The target is the chromosomal replication initiator DnaA from Sphingopyxis, or possibly one domain of it. The site is mostly helical, with acidic side chains and neighboring loops alongside several leucines.

Target sequence: MTASPLDPRQLARDADAPLAVVRFLFAAAEDDPTLVRLIRGGALDQETVKLRRAIILVSKLHAYASLPQIGRALNRDHSSIQRSLNEAIQMLVEDASFRALCRQIVQTCARFRSAA

Starting antibody Fv: VH: EVQLLESGGGLVQPGGSLRLSCAASGFTVRYVIMSWVRQAPGKGLEWVSAINQEDGNTYYADSVKGRFTISRDNSKNTLYLQMNSLRAEDTAVYYCAKSFPFRPLFRFWGQGTLVTVSS VL: DIVMTQSPDSLAVSLGERATINCKSSQSLLSSKNKRNFLAWYQQKPGQPPKLLIYWADVRKSGVPDRFSGSGSGTDFTLTISSLQAEDVAVYYCQQDYEYPTTFGQGTKVEIK

Predicted starting complex, target first:
């Protein structure tokens, strides 16, 4: 019914997923827990699909996460993650708005590394 | 945290010019769709202009085409609206807005800056 | 341009009662490719910038109380406040983001009766 505020650390624990991947998820969702739930759910609209692809790509490239780890963060099996990764690599070459999204996610999360 | 702070409003005569600024923090303006939205006193909301992420394509409401120019300075993380040939009907509070990814959906708004065009 | 028309222009509702605001677009906002209606609702309280409440016609933004809900598809949309609270006194706007120029409805002022 009413969704509790989601917090990246709690979701990472609950999903047994790397915190780095979950932080990319929240960056892509602009900290909106409703959008986090849509991304982790079954929605197939192109906007949500693009967000998932961006999270998968940046998690692979910048967190070196395994396909199963990314799958747990996004509530998906690893074969689904592999297919989306292949699509994301192609989209990175072809779609300027997708490239911008990927860069924004990475920049949003870079603050955590510099603060360490 | 996303913050947007507009400045540059004021009183200007018809036919005059004014440049609005929107200082942004918590995100990179070049990677998102940024917009100006205005509201005349006691009236509703009117979208004015947008600039797309990275490629920098710009879009304008018909009411301002040819007179207003949206731009950004990526080194200052700042959005601008250059307003020329101002008219009384341009009198409004001008809001800077950060859009949702891929769509001109306005998730974050500044507090606005008032532009008054009057003799 | 897509014209957005809200009704009513103003609405007075007793505390705890239902408020209903309608929005009609001059053409369909349903994207067959995206399976989404590109319709949003905003709340604006006096002296404040607008605040996004609902996007894609029926998705409530985080932090927005459950009493707010959006419905409709195509050209006819509704914002419902199931139990009006004092803090809900505001002007409400619908907005299409289907195409440029993105356009707003004229607004609906909600007051306590």
């Amino acid at each position: 019914m009413t969704a509790s505020p989601l917090d990246p650390r709690q979701l990472a624990r609950d999903a047994d997923a790397p915190l780095a991947v979950v932080r990319f998820l929240f960056a892509a969702a602009e900290d909106d827990p409703t959008l986090v739930r849509l991304i982790r759910g079954g929605a197939l609209d192109q906007e949500t699909v693009k967000l998932r692809r961006a999270i998968i790509l940046v998690s692979k490239l910048h967190a070196y996460a395994s396909l199963p780890q990314i799958g747990r963060a996004l509530n998906r099996d690893h074969s689904s993650i592999q297919r989306s990764l292949n699509e994301a690599i192609q989209m990175l070459v072809e779609d300027a708005s997708f490239r911008a999204l990927c860069r924004q996610i990475v920049q949003t999360c870079a603050r955590f590394r510099s603060a360490a | 945290e996303v913050q947007l702070l507009e400045s540059g409003g004021g009183l200007v005569q018809p036919g005059g010019s004014l440049r609005l600024s929107c200082a942004a923090s918590g995100f990179t303006v070049r990677y998102v769709i940024m917009s100006w939205v205005r509201q005349a006193p006691g009236k509703g909301l009117e979208w004015v202009s947008a600039i797309n992420q990275e490629d920098g394509n710009t879009y304008y409401a018909d009411s301002v085409k040819g007179r207003f120019t949206i731009s950004r300075d990526n080194s200052k993380n700042t959005l601008y609206l250059q307003m020329n040939s101002l008219r009384a009907e341009d009198t409004a509070v001008y809001y800077c807005a950060k859009s949702f990814p891929f769509r001109p959906l306005f998730r974050f708004w500044g507090q606005g800056t008032l532009v008054t065009v009057s003799s | 341009d897509i014209v957005m028309t809200q009704s009513p222009d103003s609405l007075a509702v007793s505390l705890g009662e239902r408020a209903t605001i309608n929005c009609k677009s001059s053409q369909s906002l349903l994207s067959s490719k995206n399976k989404r209606n590109f319709l949003a609702w905003y709340q604006q309280k006096p002296g404040q910038p607008p605040k996004l409440l609902i996007y894609w016609a029926d998705v409530r933004k985080s932090g927005v109380p459950d009493r707010f809900s959006g419905s409709g598809s195509g050209t006819d949309f509704t914002l419902t406040i199931s139990s009006l609270q004092a803090e809900d006194v505001a002007v409400y706007y619908c907005q299409q983001d289907y195409e440029y120029p993105t356009t707003f409805g004229q607004g609906t002022k909600v007051e306590i009766k």

Every structure and every statement about binding here comes from computation, not measurement. Binder residues carry H: or L: for the heavy or light chain, and target residues have no prefix. Numbering runs sequentially along each chain.

At the start, CDR-H3 lies against Leu35, Glu47, Leu51 and Leu101 and forms salt bridges with Glu30, Asp32 and Glu47. The other heavy-chain loops meet the helix from Ser97 to Gln107, while the light chain reaches Asp32 to Thr34 and Asp45 to Glu47.

## Candidate 1

Is the variant with H:F100W and L:S62G predicted to be a stronger binder than the starting design? Yes, stronger, and it becomes the current lead.

In CDR-H3, H:Trp100 keeps the phenylalanine's contact with Leu35, reaches Leu51 and hydrogen-bonds to Glu47, which loses its salt bridge with H:Arg103. In CDR-L2, L:Gly62 retains the backbone hydrogen bond to Asp32 but gives up packing against Asp32 and Pro33. Tryptophan's larger ring and NH donor plausibly suit this mixed surface, though neither substitution is tested alone.

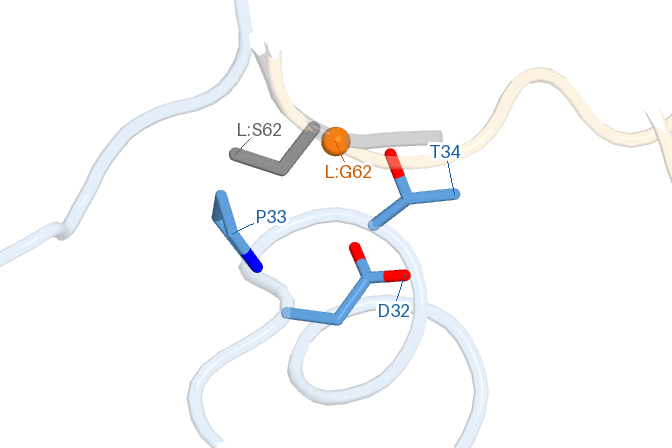
L:S62G beside Asp32, Pro33 and Thr34, with the old side chain gray, the new residue orange and the target's residues blue. Each close-up shows one of several predicted models, with close polar atoms joined by dashes; the text goes by what most predictions agree on, which may be fewer bonds.

## Candidate 2

True or false: the L:Y55F variant is predicted to bind less tightly than the current lead. False; it is modelled as tighter, and the substitution is kept.

This framework tyrosine only grazes Asp32 and Leu35 in the lead, whereas phenylalanine settles against Leu35. Dropping the hydroxyl probably suits that nonpolar neighbor. Elsewhere, a close approach between the positive charges of H:Arg30 and target Arg103 disappears.

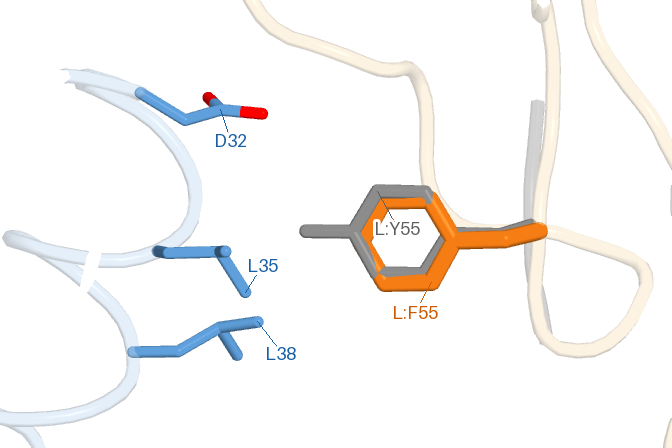
L:Y55F with Asp32, Leu35 and Leu38.

## Candidate 3

What would you expect if L:K61S were applied to the current lead? Expect much weaker binding, so the lead stands.

Lysine and serine at this CDR-L2 position both merely skim Asp32 and Thr34. H:Thr28 even gains a hydrogen bond to Gln107, and L:Trp56 gains contact with Asp45, so the contacts do not explain the drop. Losing a positive charge near an acidic patch may matter.

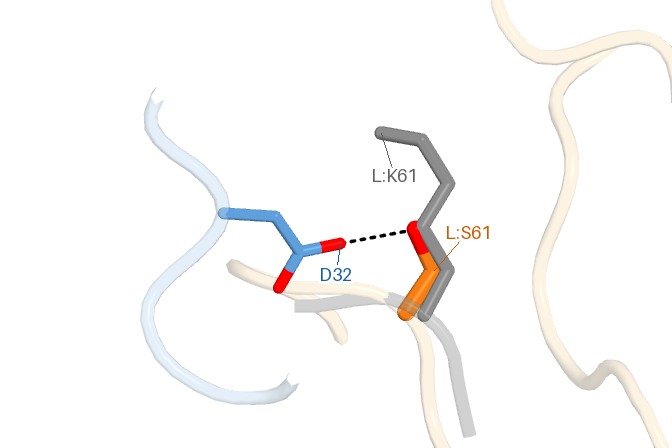
L:K61S near Asp32.

## Candidate 4

Does the variant with H:F102P and H:L105T hold the target more tightly? Seemingly not; its predicted grip loosens sharply, and it is set aside.

In CDR-H3, H:Phe102 lies against Glu47, Lys50, Ser97 and Leu101, but proline reaches only Glu47. Neither residue at H:105 makes a lasting contact. The H:Trp100 hydrogen bond to Glu47 and the H:Arg107 packing against Glu30 also go. Removing the aromatic ring is the likeliest cause, although either substitution could reshape the loop.

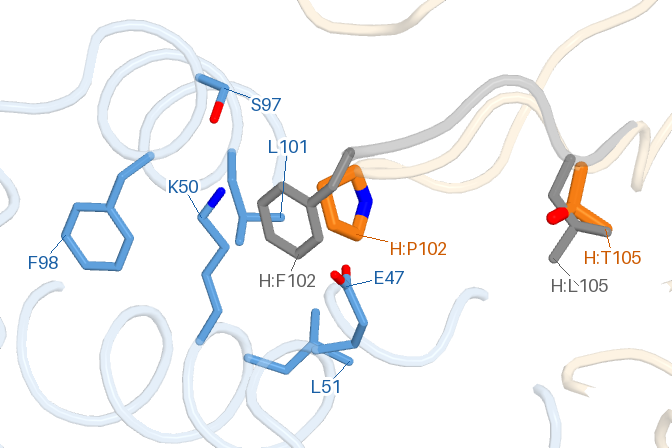
H:F102P and H:L105T with Glu47, Lys50, Ser97 and Leu101.

## Candidate 5

Is the L:F55I variant a stronger binder than the current lead? No, it is predicted to be far weaker, and phenylalanine stays.

Isoleucine loses this framework position's contact with Leu35. H:Trp100 picks up Asp32 but loses Leu51 and its hydrogen bond to Glu47, and H:Gln53 leaves Ala100. New contacts with Gln107 and Glu30 evidently do not compensate. Hydrophobicity alone seems insufficient without the ring's reach.

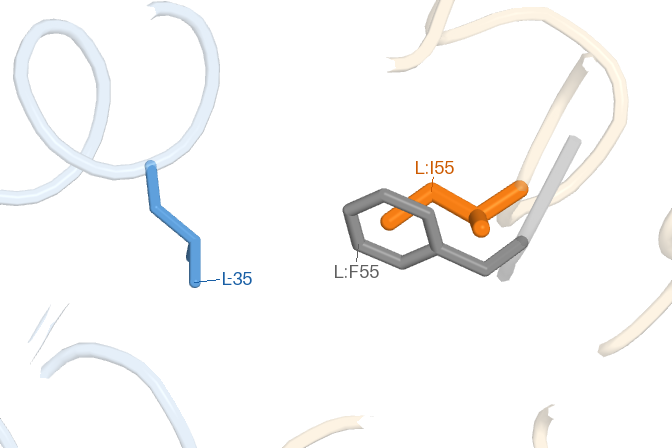
L:F55I near Leu35.

## Candidate 6

True or false: the variant with H:G26R and L:G62L binds less tightly than the current lead. True, by a wide predicted margin, so both glycines remain.

In the lead, H:Gly26 in CDR-H1 and L:Gly62 in CDR-L2 make backbone hydrogen bonds to Arg111 and Asp32, respectively. The variant cannot be placed reliably on the target, so its contacts are unknown. Bulky side chains might obstruct either close backbone approach.

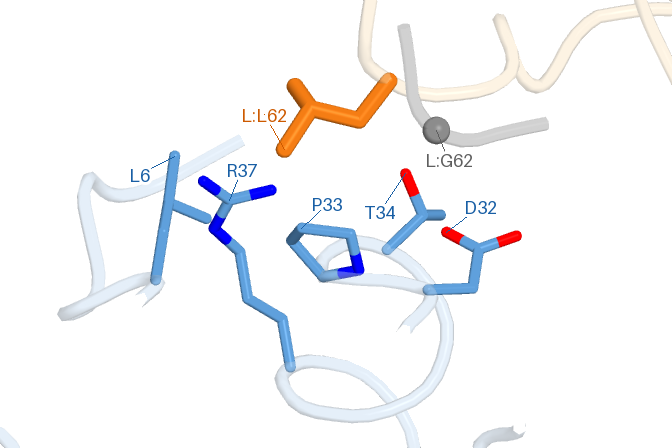
L:G62L with Asp32, Pro33, Thr34 and Arg37.

## Candidate 7

What would you expect from H:Y31F together with H:K98S? Expect far weaker binding; neither is kept.

In the lead, H:Tyr31 in CDR-H1 rests on Ala100, Arg103, Gln104 and Gln107, while H:Lys98 in CDR-H3 forms a salt bridge with Glu30. The variant's modelled position is too uncertain to read. Serine cannot replace that charge pairing, which is a plausible cause, but the ring substitution may contribute.

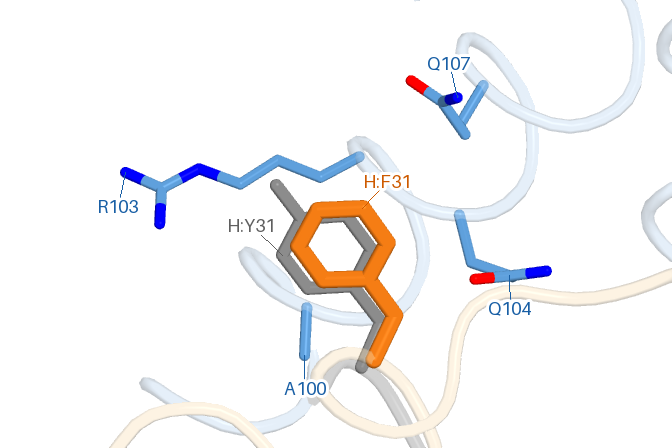
H:Y31F with Ala100, Arg103, Gln104 and Gln107.

## Candidate 8

Does the L:K61L variant hold on more tightly? Seemingly not; its computed grip loosens, and the lead is unchanged.

Leucine, like lysine, scarcely meets Asp32 and Thr34. Elsewhere, Glu47 regains its salt bridge with H:Arg103 but loses its hydrogen bond with H:Trp100, and packing shifts around Glu30 and Asp45. Since serine and leucine both fare worse, lysine's longer-range attraction to the acidic surface is a reasonable inference.

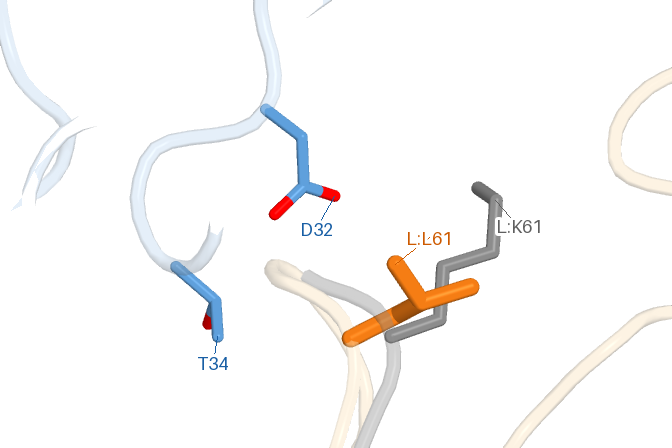
L:K61L near Asp32 and Thr34.

## Candidate 9

Is the variant with H:R107K and L:F38W a stronger binder than the current lead? No, it is modelled as much weaker and is dropped.

In CDR-H3, lysine preserves the salt bridges to Glu30 and Asp32 but lacks arginine's packing against Glu30. In CDR-L1, tryptophan presses on Glu47, which phenylalanine only brushes, and the H:Trp100 hydrogen bond to Glu47 disappears. Crowding there, or the loss of arginine's flat guanidinium group, could be responsible.

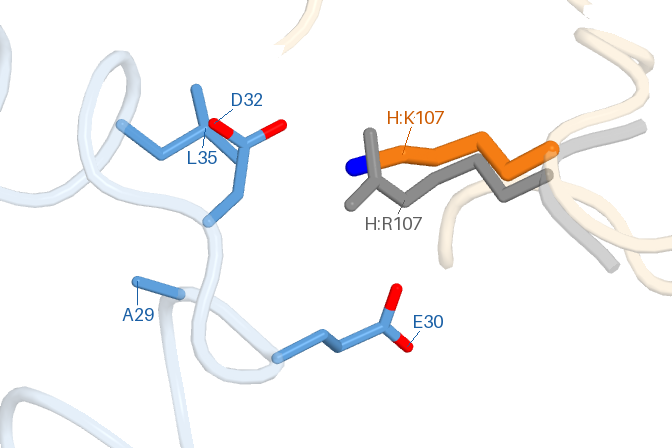
H:R107K with Ala29, Glu30, Asp32 and Leu35.

## Candidate 10

True or false: combining L:N34Y with L:R60K weakens predicted binding. True, and greatly, so the lead stands.

In CDR-L1, tyrosine keeps asparagine's contact with Gln46 and adds Glu47. In CDR-L2, lysine makes the same backbone hydrogen bond to Thr34 as arginine. These contacts leave the decline unexplained, and show that touching more of the target need not help.

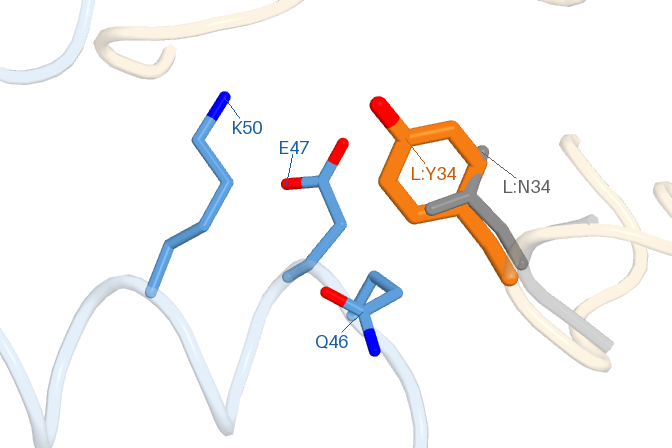
L:N34Y with Gln46, Glu47 and Lys50.

## Candidate 11

What would you expect if H:Q53H and L:R60V were applied together? Expect stronger binding, probably; this variant becomes the current lead.

In CDR-H2, histidine keeps glutamine's contacts with Ser97 and Ala100, adds Ala96 and hydrogen-bonds to the Ser97 backbone. A compact polar ring appears to suit these small helical residues. L:Val60 retains the backbone hydrogen bond to Thr34, and L:Gly62 gains one to the same residue. Either substitution, or both, may supply the benefit.

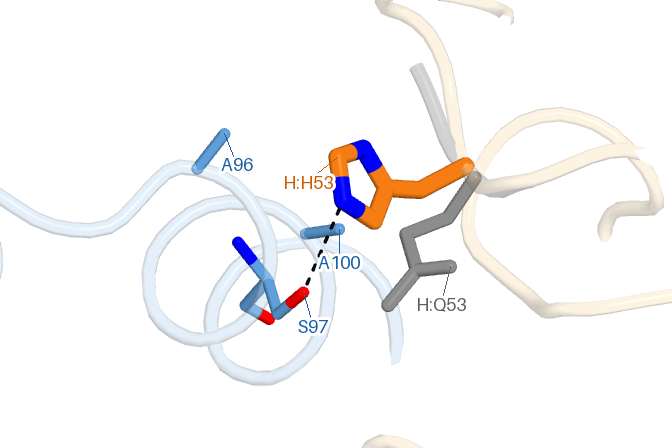
H:Q53H with Ala96, Ser97 and Ala100.

## Candidate 12

Does the L:F55M variant hold the target more tightly? Seemingly not; its predicted grip stays similar, and phenylalanine is retained.

Methionine makes only glancing contact with Leu35, where phenylalanine packs. Its flexible, unbranched chain may fill this framework space more comfortably than isoleucine does, and the H:Trp100 contacts survive here.

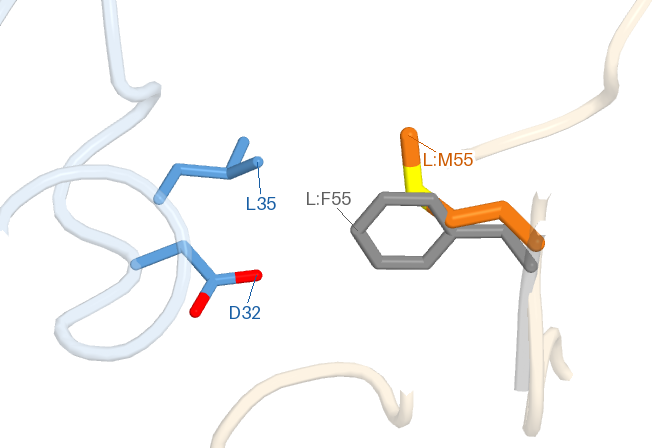
L:F55M near Asp32 and Leu35.

## Candidate 13

Is the variant with H:F27V and L:G62Y a stronger binder than the current lead? No, it is predicted to be weaker and is not kept.

Both residues at H:27 in CDR-H1 hardly reach Gln104. L:Tyr62 packs against Pro5 and Pro33 but forfeits glycine's backbone hydrogen bonds to Asp32 and Thr34. That trade may be unfavorable despite added packing at Ser97 and Leu35, though valine could also unsettle CDR-H1.

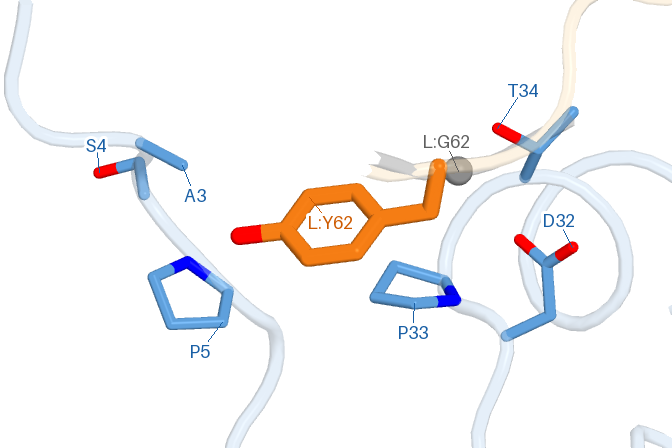
L:G62Y with Pro5, Asp32, Pro33 and Thr34.

## Candidate 14

True or false: the variant with H:Y31F and L:R36I binds less tightly than the current lead. True; computed binding is far weaker, and the lead remains.

H:Phe31 preserves tyrosine's packing against Ala100, Arg103 and Gln104. In CDR-L1, isoleucine touches Asp45 and Glu47 but cannot form arginine's salt bridge with Asp45, and H:Trp100 disengages from Glu47. Replacing a positive charge with a nonpolar group beside these acids is the likelier culprit, although it is not tested alone.

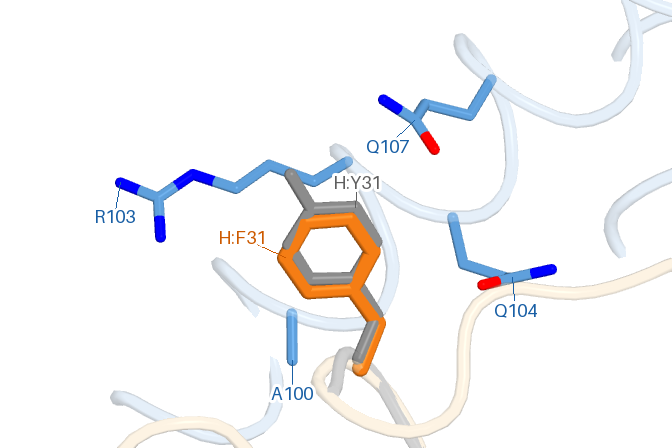
H:Y31F beside Ala100, Arg103, Gln104 and Gln107.

## Candidate 15

What would you expect from L:N34D? Weaker binding is the prediction, so asparagine stays.

Aspartate keeps this CDR-L1 position's packing and backbone-to-backbone hydrogen bond with Gln46, but brings a negative charge close to Glu47. H:Trp100 loses its packing and hydrogen bond with Glu47, and H:Phe108 leaves Glu30. Because the two side chains are nearly the same size, repulsion is the probable explanation.

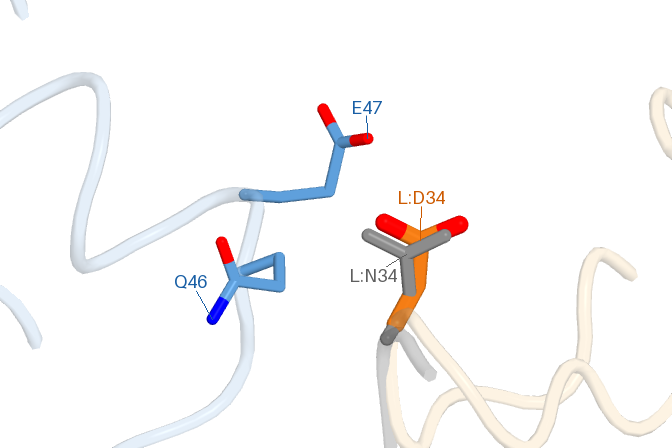
L:N34D near Gln46 and Glu47.

## Candidate 16

Does the variant with H:Y31L and H:D55N hold on more tightly? Seemingly not; its modelled grip is about the same, and the lead is unchanged.

Leucine covers Ala100, Arg103 and Gln104 as tyrosine does, suggesting that H:31 need not be aromatic. In CDR-H2, asparagine gives up aspartate's salt bridge with Arg99, while H:Gly26 gains a backbone hydrogen bond to Arg111. These effects may be small or may cancel.

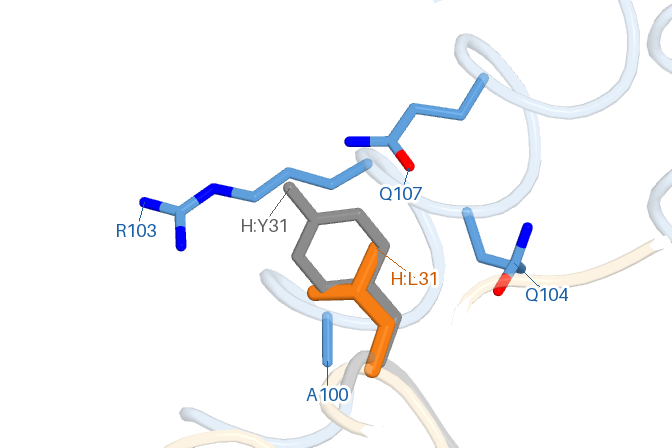
H:Y31L with Ala100, Arg103, Gln104 and Gln107.

## What the target favors

The best design is candidate 11, which carries H:Q53H, H:F100W, L:Y55F, L:R60V and L:S62G and is predicted to bind far better than the start.

Final sequences: VH: EVQLLESGGGLVQPGGSLRLSCAASGFTVRYVIMSWVRQAPGKGLEWVSAINHEDGNTYYADSVKGRFTISRDNSKNTLYLQMNSLRAEDTAVYYCAKSWPFRPLFRFWGQGTLVTVSS VL: DIVMTQSPDSLAVSLGERATINCKSSQSLLSSKNKRNFLAWYQQKPGQPPKLLIFWADVVKGGVPDRFSGSGSGTDFTLTISSLQAEDVAVYYCQQDYEYPTTFGQGTKVEIK

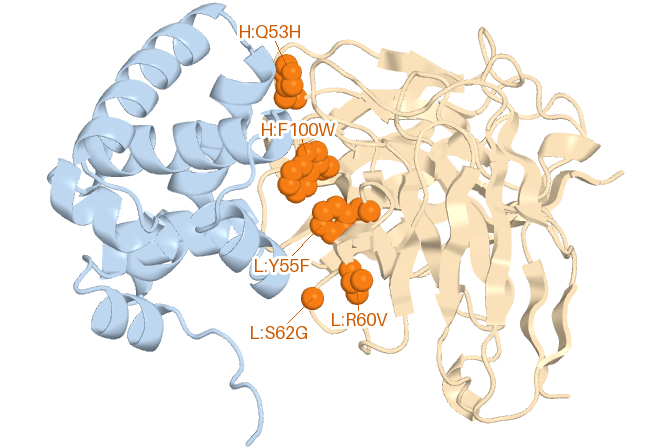
The final complex, with the target pale blue, the binder pale orange and the side chains that differ from the start as orange spheres.

The predictions favor an aromatic center over the target's leucines: H:Trp100 on Leu35 and Leu51, H:Phe102 reaching Leu101, and L:Phe55 on Leu35, where methionine is also tolerated. The hydrogen bond from H:Trp100 to Glu47 looks worth protecting, since many of the poorer candidates lose it.

Around that center, they favor positive side chains facing the acids: H:Lys98 and H:Arg107 at Glu30, H:Arg107 also at Asp32, L:Arg36 at Asp45, and L:Lys61 despite its slight contact. Along the helix bearing Ala100, histidine suits H:53, and tyrosine or leucine can supply packing at H:31. Near Asp32 and Thr34, L:Val60 and L:Gly62 contribute through backbone hydrogen bonds.

They disfavor a negative charge at L:34, isoleucine at L:55, and serine or leucine at L:61. With less certainty, because the substitutions come in pairs, they also argue against bulk at L:62, larger rings beside Glu47, proline in place of H:Phe102, and removing the salt bridges to Glu30 or Asp45.